Mutating a nanobody against a Colwelliaceae DUF4325 protein

The target was a DUF4325 domain-containing protein from Colwelliaceae: MITYDLKDFSVTPFGRYKTDSPYSAEAFREILILKLNEAIEQEDVVTIILDNVYGLGSSFLEESFGGLVRKGYFTKDQLLSSSPRLLNFETEHDFYLEEIEEYINTART

The starting nanobody, numbered sequentially like the target: QVQLQESGGGLVQAGGSLRLSCAASGSTSRIRAMGWYRQAPGKEREFVAGINSDGSTDYADSVKGRFTISRDNDTVYLQMNSLKPEDTAVYYCAAGYTGVPDIERLYRYWGQGTQVTVSS

Every structure and binding outcome here was computed, and none was measured.

The first candidate introduced R to K at position 30, Y to W at position 97 and G to P at position 99, which decreased the binder's predicted affinity. Its R30 had hydrogen bonded to the backbone of target I40, its Y97 had rested against I40 and E41, and its G99 had shared a backbone hydrogen bond with Y73. The mutant had no reliable pose. Proline lacks a backbone NH and restricts a loop's shape, but any of the three mutations could have been responsible.

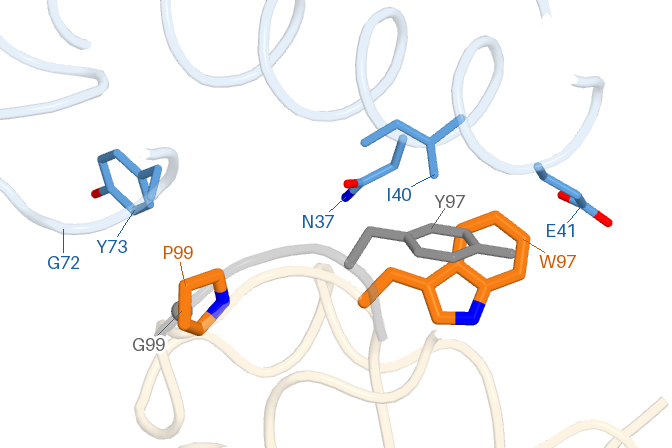
Y to W at 97 and G to P at 99 near target I40, E41 and Y73, with old side chains gray, new ones orange and target residues blue. Only one of the repeated predictions is pictured each time, with dashes for its possible hydrogen bonds; the text follows the consensus of the predictions, so the two can differ.

The binder bearing Y to L at position 109 was predicted to stick worse than the best design so far, still the starting sequence. This CDR3 tyrosine had only grazed target E41, yet with leucine the model could not place the binder with confidence. So faint a contact did not explain the loss.

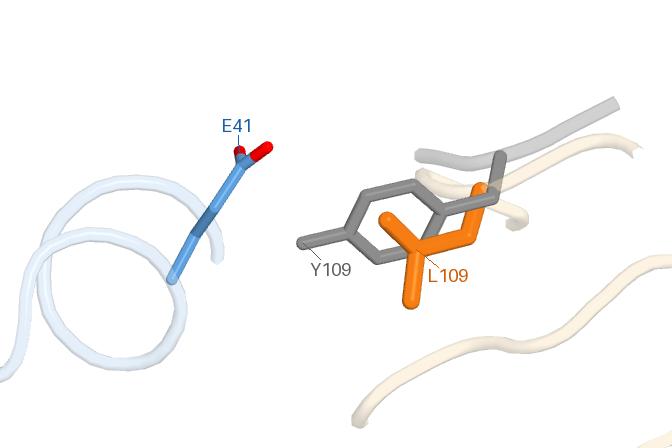
Y to L at position 109, beside target E41.

Versus the best design so far, Y to F at position 109 bound worse in the model. Phenylalanine kept the ring near target E41 and dropped only the hydroxyl, but the pose again became uncertain. Both replacements lacked that hydroxyl, so it may have mattered in a way the contacts did not show.

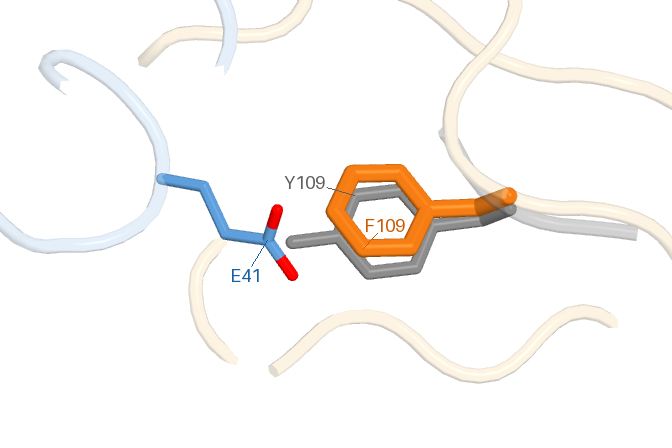
Y to F at position 109, beside target E41.

Under L to I at position 106, the binder's computed affinity moved downward. The CDR3 leucine had nestled against target I33 and Y73, and isoleucine gave no dependable complex. The two are equally large and similarly greasy, but isoleucine branches closer to the backbone, which suggested that this patch was sensitive to shape.

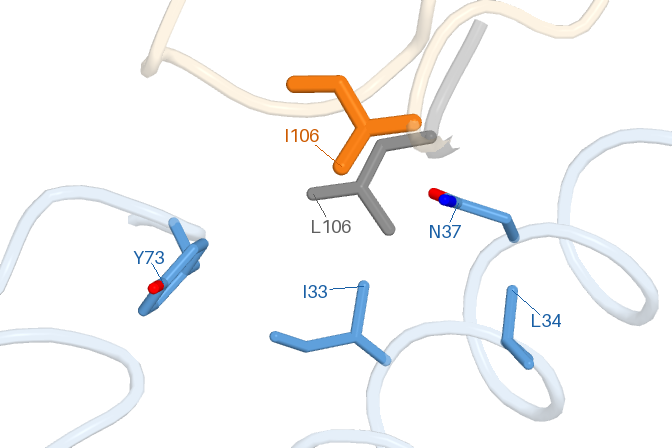
L to I at position 106, with target I33, L34, N37 and Y73.

The predicted effect of Y to I at position 97 on binding was detrimental. The binder's tyrosine, in CDR3, had lain against I40 and E41 on a target helix, and without it no clear binding mode emerged. Isoleucine is hydrophobic, but it probably could not cover that surface as a broad, flat ring did.

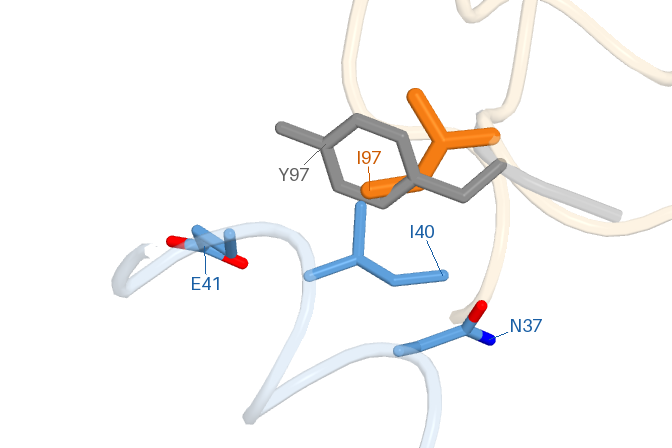
Y to I at position 97, with target N37, I40 and E41.

Next came Y to L at position 97: likely a poorer binder than the best design so far, by prediction. Leucine also left the pose unresolved. Moving the branch farther from the backbone had not helped, which pointed again to the missing ring against target I40 and E41.

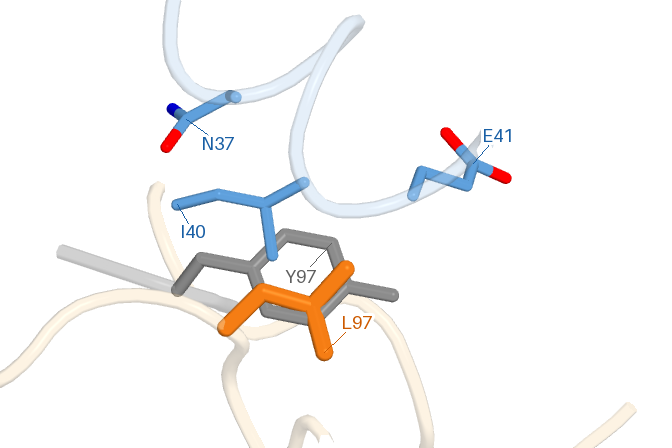
Y to L at position 97, with target N37, I40 and E41.

Introducing R to Y at position 32 decreased the binder's modelled affinity. This CDR1 arginine had hydrogen bonded to the target's Y73 backbone and to Q78, and the tyrosine version could not be placed reliably. A stiff ring with one hydroxyl was plausibly a poor substitute for a flexible chain tipped with several hydrogen bond donors.

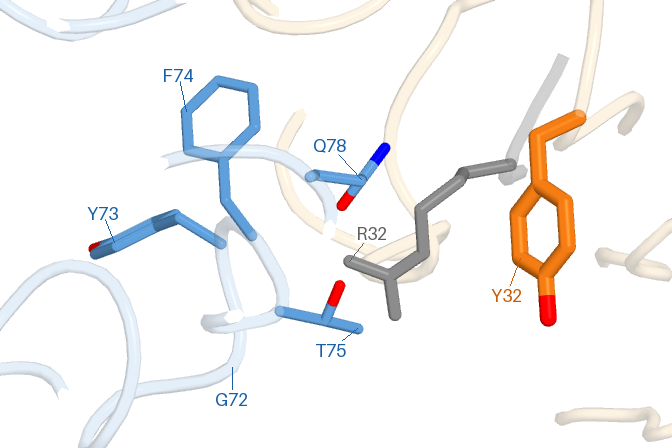
R to Y at position 32, with target Y73, F74 and Q78.

The binder bearing G to R at position 99 was expected to stick worse than the best design so far. The CDR3 glycine had bonded backbone to backbone with target Y73, and arginine yielded no trustworthy pose. Such a close approach may have needed glycine's small size or flexibility, which proline also lacked.

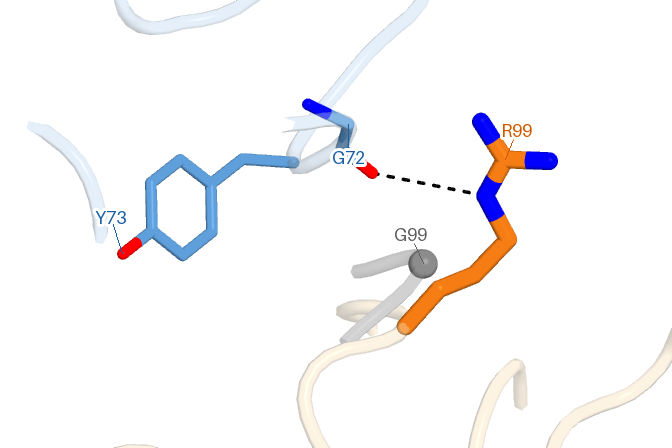
G to R at position 99, with target G72 and Y73.

Compared with the best design so far, Y to N at position 97 was predicted to bind worse. The ring's contact with target I40 and E41 gave way to an uncertain complex. Small, polar asparagine apparently replaced the aromatic surface no better than the aliphatic residues had.

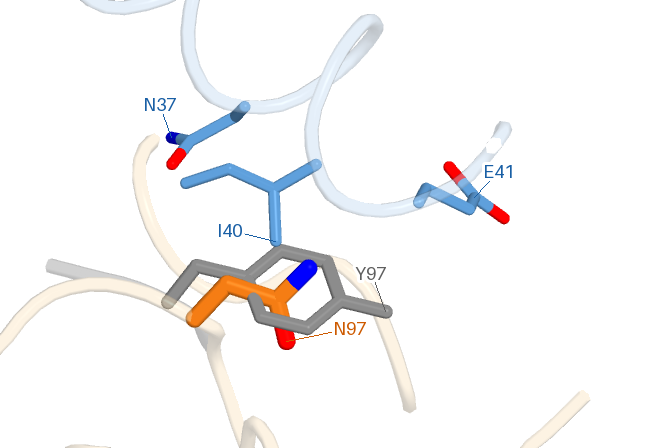
Y to N at position 97, laid onto the earlier design's pose, with target N37, I40 and E41.

Under V to R at position 100, predicted affinity moved sharply upward. In CDR3, valine had simply leaned on target Y73. Arginine lay along both G72 and Y73 and hydrogen bonded to the backbone of K71. Its long stem offers packing surface and its charged tip suits backbone carbonyls, a likely match for this spot where a target helix gave way to a loop. This candidate became the best design so far.

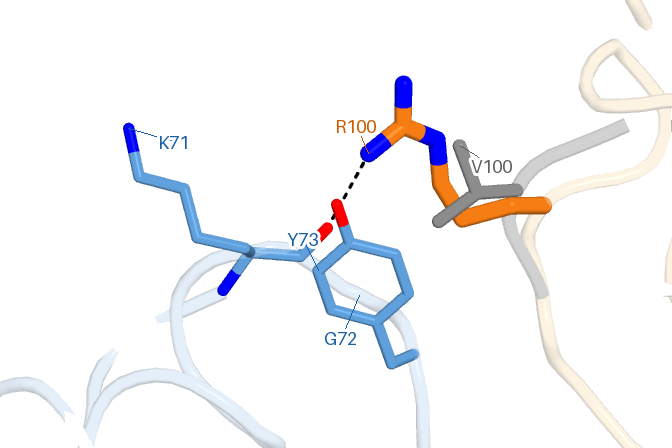
V to R at position 100, with target K71, G72 and Y73.

The computed effect of R to G at position 100 was strongly detrimental. Glycine removed the side chain that had reached target K71, G72 and Y73, and the model no longer settled on a pose. The position seemed to need more than a backbone.

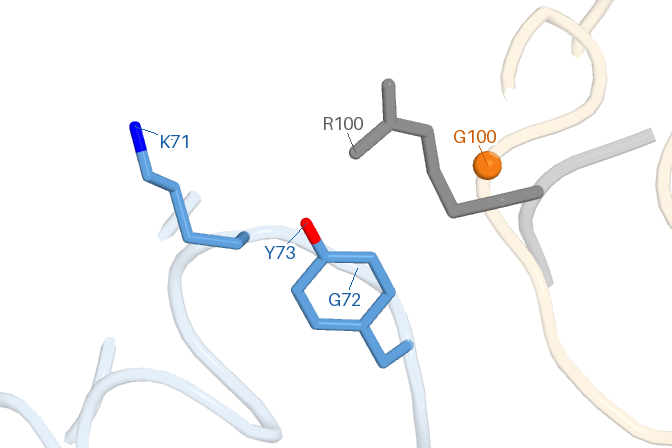
R to G at position 100, with target K71, G72 and Y73.

Then came Y to F at position 97: predicted to be a better binder than the best design so far. Like tyrosine, phenylalanine sat against target I40 and E41 while its backbone hydrogen bonded to Q78. The unchanged contacts did not explain the gain, though a hydroxyl with no partner can be costly to bury. F97 was carried forward alongside R100.

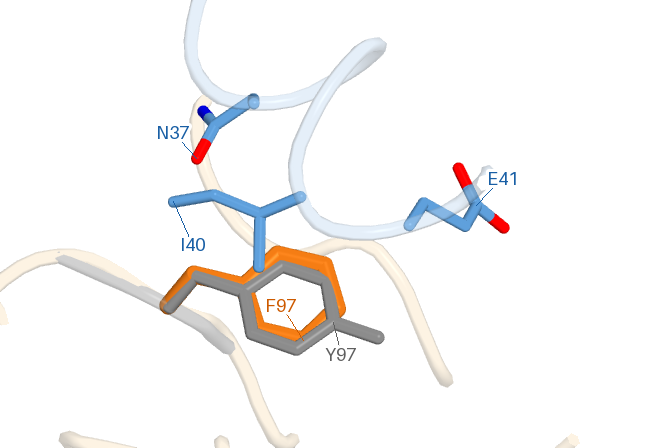
Y to F at position 97, with target N37, I40 and E41.

Introducing D to K at position 58, T to S at position 98 and R to T at position 108 greatly decreased predicted affinity. Position 58, in CDR2, made no lasting target contact either way. In CDR3, T98 had rested on target Y73 and F74, whereas serine stayed against F74 and hydrogen bonded to the Y73 backbone. Binder T108 still touched target E41 but lacked the arginine's salt bridge to it and its contact with N37. Binder G99 also lost a backbone bond to target G72. The blame could not be assigned to one mutation.

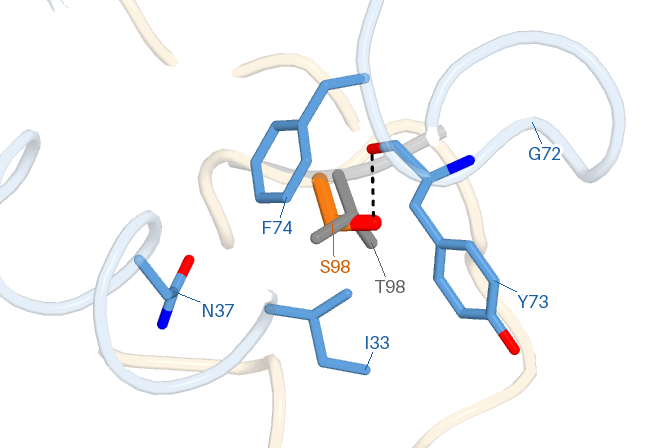
T to S at position 98, with target N37, Y73 and F74.

The binder bearing D to K at position 58, T to S at position 98 and I to E at position 103 was modelled to stick worse than the best design so far. Its K58 again had no stable contact, and its S98 bonded to the target's Y73 backbone but lost the threonine's packing. Where binder I103 had brushed Y73, glutamate pressed against it and formed a hydrogen bond. Binder R100 also gained a bond to Y73, while R108 lost touch with target N37. New hydrogen bonds evidently did not guarantee a better prediction.

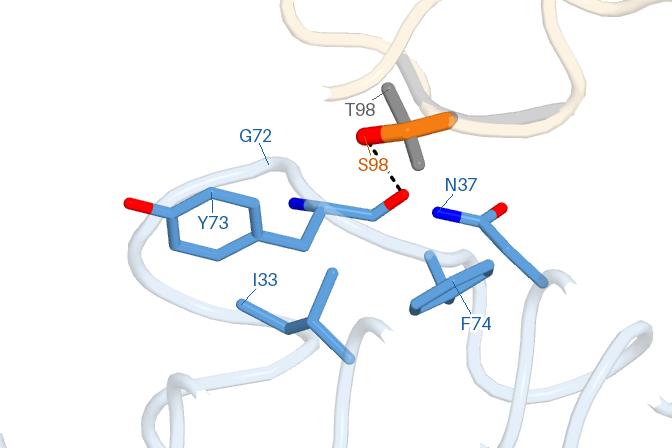
T to S at position 98, with target N37, Y73 and F74.

Versus the best design so far, the combination of S to N at position 56, T to S at position 98 and R to T at position 108 bound far better in the model. Position 56, in CDR2, had no persistent target contact before or after. Binder S98 bonded to the target's Y73 backbone and rested on F74, and binder T108 replaced the salt bridge to E41 with a hydrogen bond. Elsewhere, binder R100 gained hydrogen bonds to Y73 and the G72 backbone, and R105 settled against target L34. Binder G99 lost its bond to G72, and R30 stopped leaning on target I40 and E43.

All three mutations were kept. The same S98 and T108 had fared much worse alongside K58, so the difference lay with N56, K58 or both, for reasons the direct contacts did not reveal.

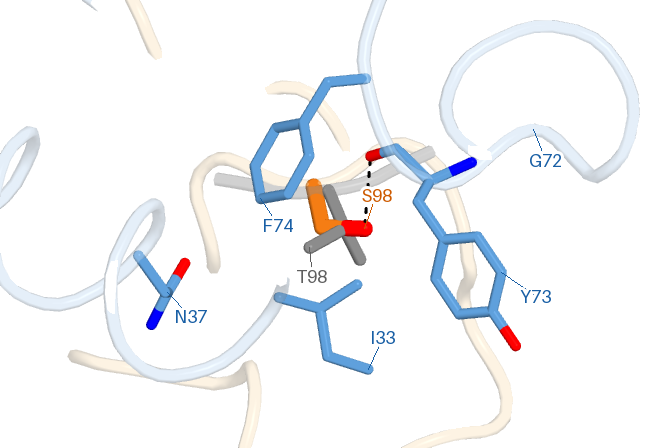
T to S at position 98, with target N37, Y73 and F74.

Under S to M at position 98, the binder's expected affinity fell steeply. Serine had fitted against target F74 while bonding to the Y73 backbone, and methionine left no credible pose. Both serine and threonine had been accommodated here, so a longer chain without a hydroxyl probably crowded the site.

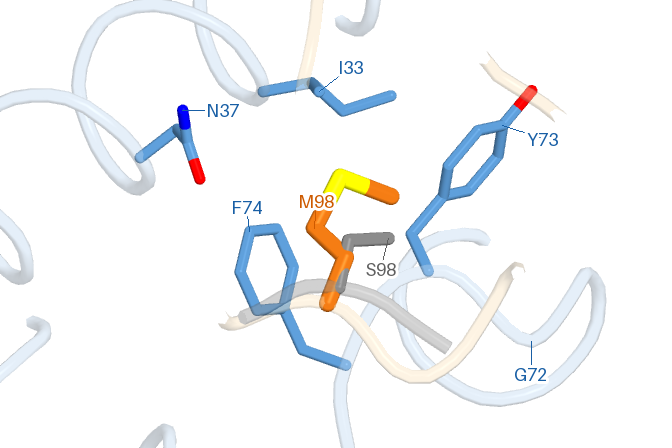
S to M at position 98, with target N37, Y73 and F74.

The predicted effect of R to E at position 105 was about neutral. The CDR3 arginine had formed a salt bridge with target E30 in the starting design, but by now it only rested on L34. Glutamate skimmed L34 and N37. Charge seemed to matter little here at this stage, and R105 stayed.

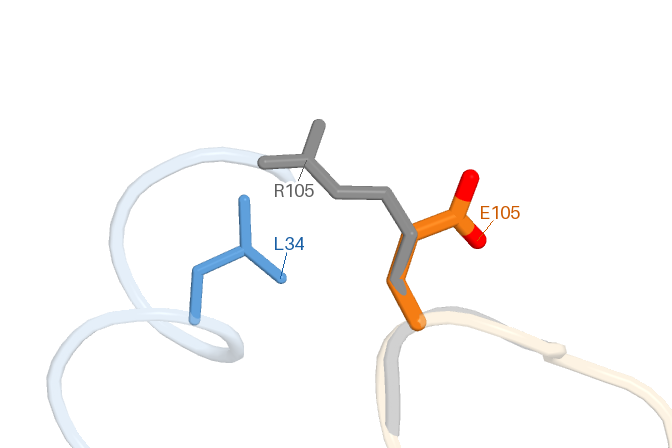
R to E at position 105, beside target L34.

Next came R to M at position 32, S to T at position 98 and T to D at position 108: by prediction, a much poorer binder than the best design so far. Binder R32 had by then only grazed target Q78, while S98 had bonded to the Y73 backbone and T108 to E41. The mutant's pose was unreliable. Aspartate beside the target's E41 could have brought like charges together, and threonine at 98 had been tolerated earlier, but no mutation was tested alone.

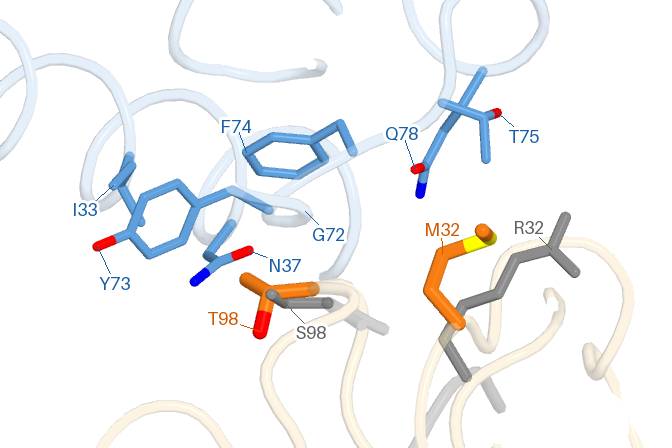
S to T at position 98 and R to M at position 32, with target Y73, F74 and Q78.

Introducing R to D at position 100 greatly decreased the binder's computed affinity. Arginine had been bonded to the target's K71 and G72 backbones and to Y73, and aspartate gave no convincing complex. Short and negative, it could presumably neither span that loop nor donate a side-chain hydrogen bond to a carbonyl.

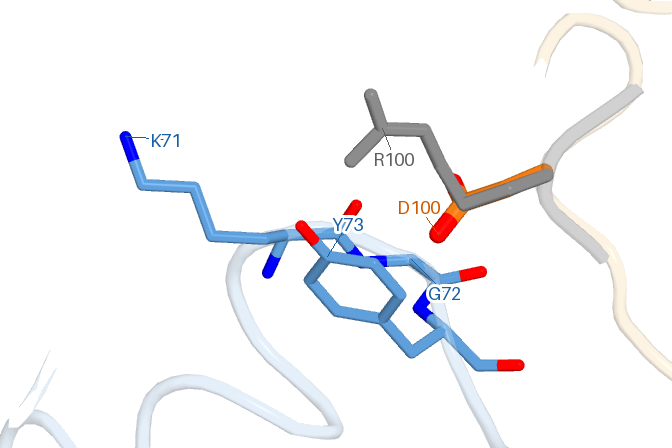
R to D at position 100, laid onto the earlier design's pose, with target K71, G72 and Y73.

The best design overall carried S to N at 56, Y to F at 97, T to S at 98, V to R at 100 and R to T at 108. It had a confidently modelled interface and was predicted to bind far better than the start: QVQLQESGGGLVQAGGSLRLSCAASGSTSRIRAMGWYRQAPGKEREFVAGINSDGNTDYADSVKGRFTISRDNDTVYLQMNSLKPEDTAVYYCAAGFSGRPDIERLYTYWGQGTQVTVSS

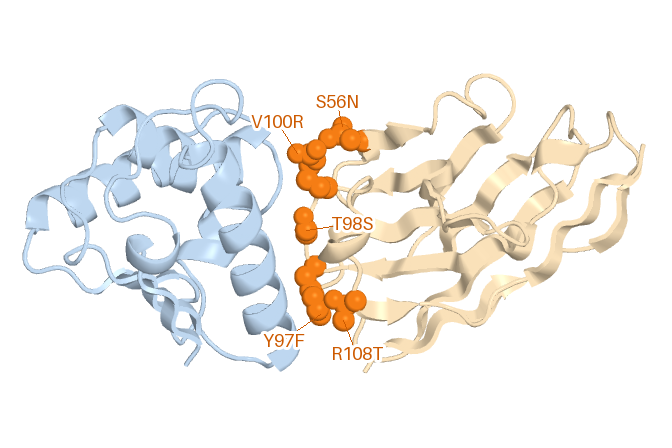
The whole final complex, with the target pale blue, the binder pale orange and side chains that differ from the start as orange spheres.

The predictions favored a CDR3 that spanned two parts of the target, the stretch from K71 to F74 and the helix from I33 to E41. For the first, they favored a long hydrogen bond donor, arginine, at binder position 100, glycine at 99 and a small hydroxyl side chain at 98, with I103 resting on target Y73. For the helix, they favored phenylalanine at binder position 97 against I40 and E41, and leucine at 106 against I33 and N37. Threonine at 108 suited target E41 in the best combination, and binder R30 held the I40 backbone from CDR1. Position 105 tolerated either charge.

The predictions argued against non-aromatic residues at binder position 97, bulk at 98 or 99, glycine or aspartate at 100, and isoleucine at 106. They also favored leaving R32 and Y109 alone, and gave reason for caution with lysine at 58 and aspartate at 108, though those two appeared only in combinations.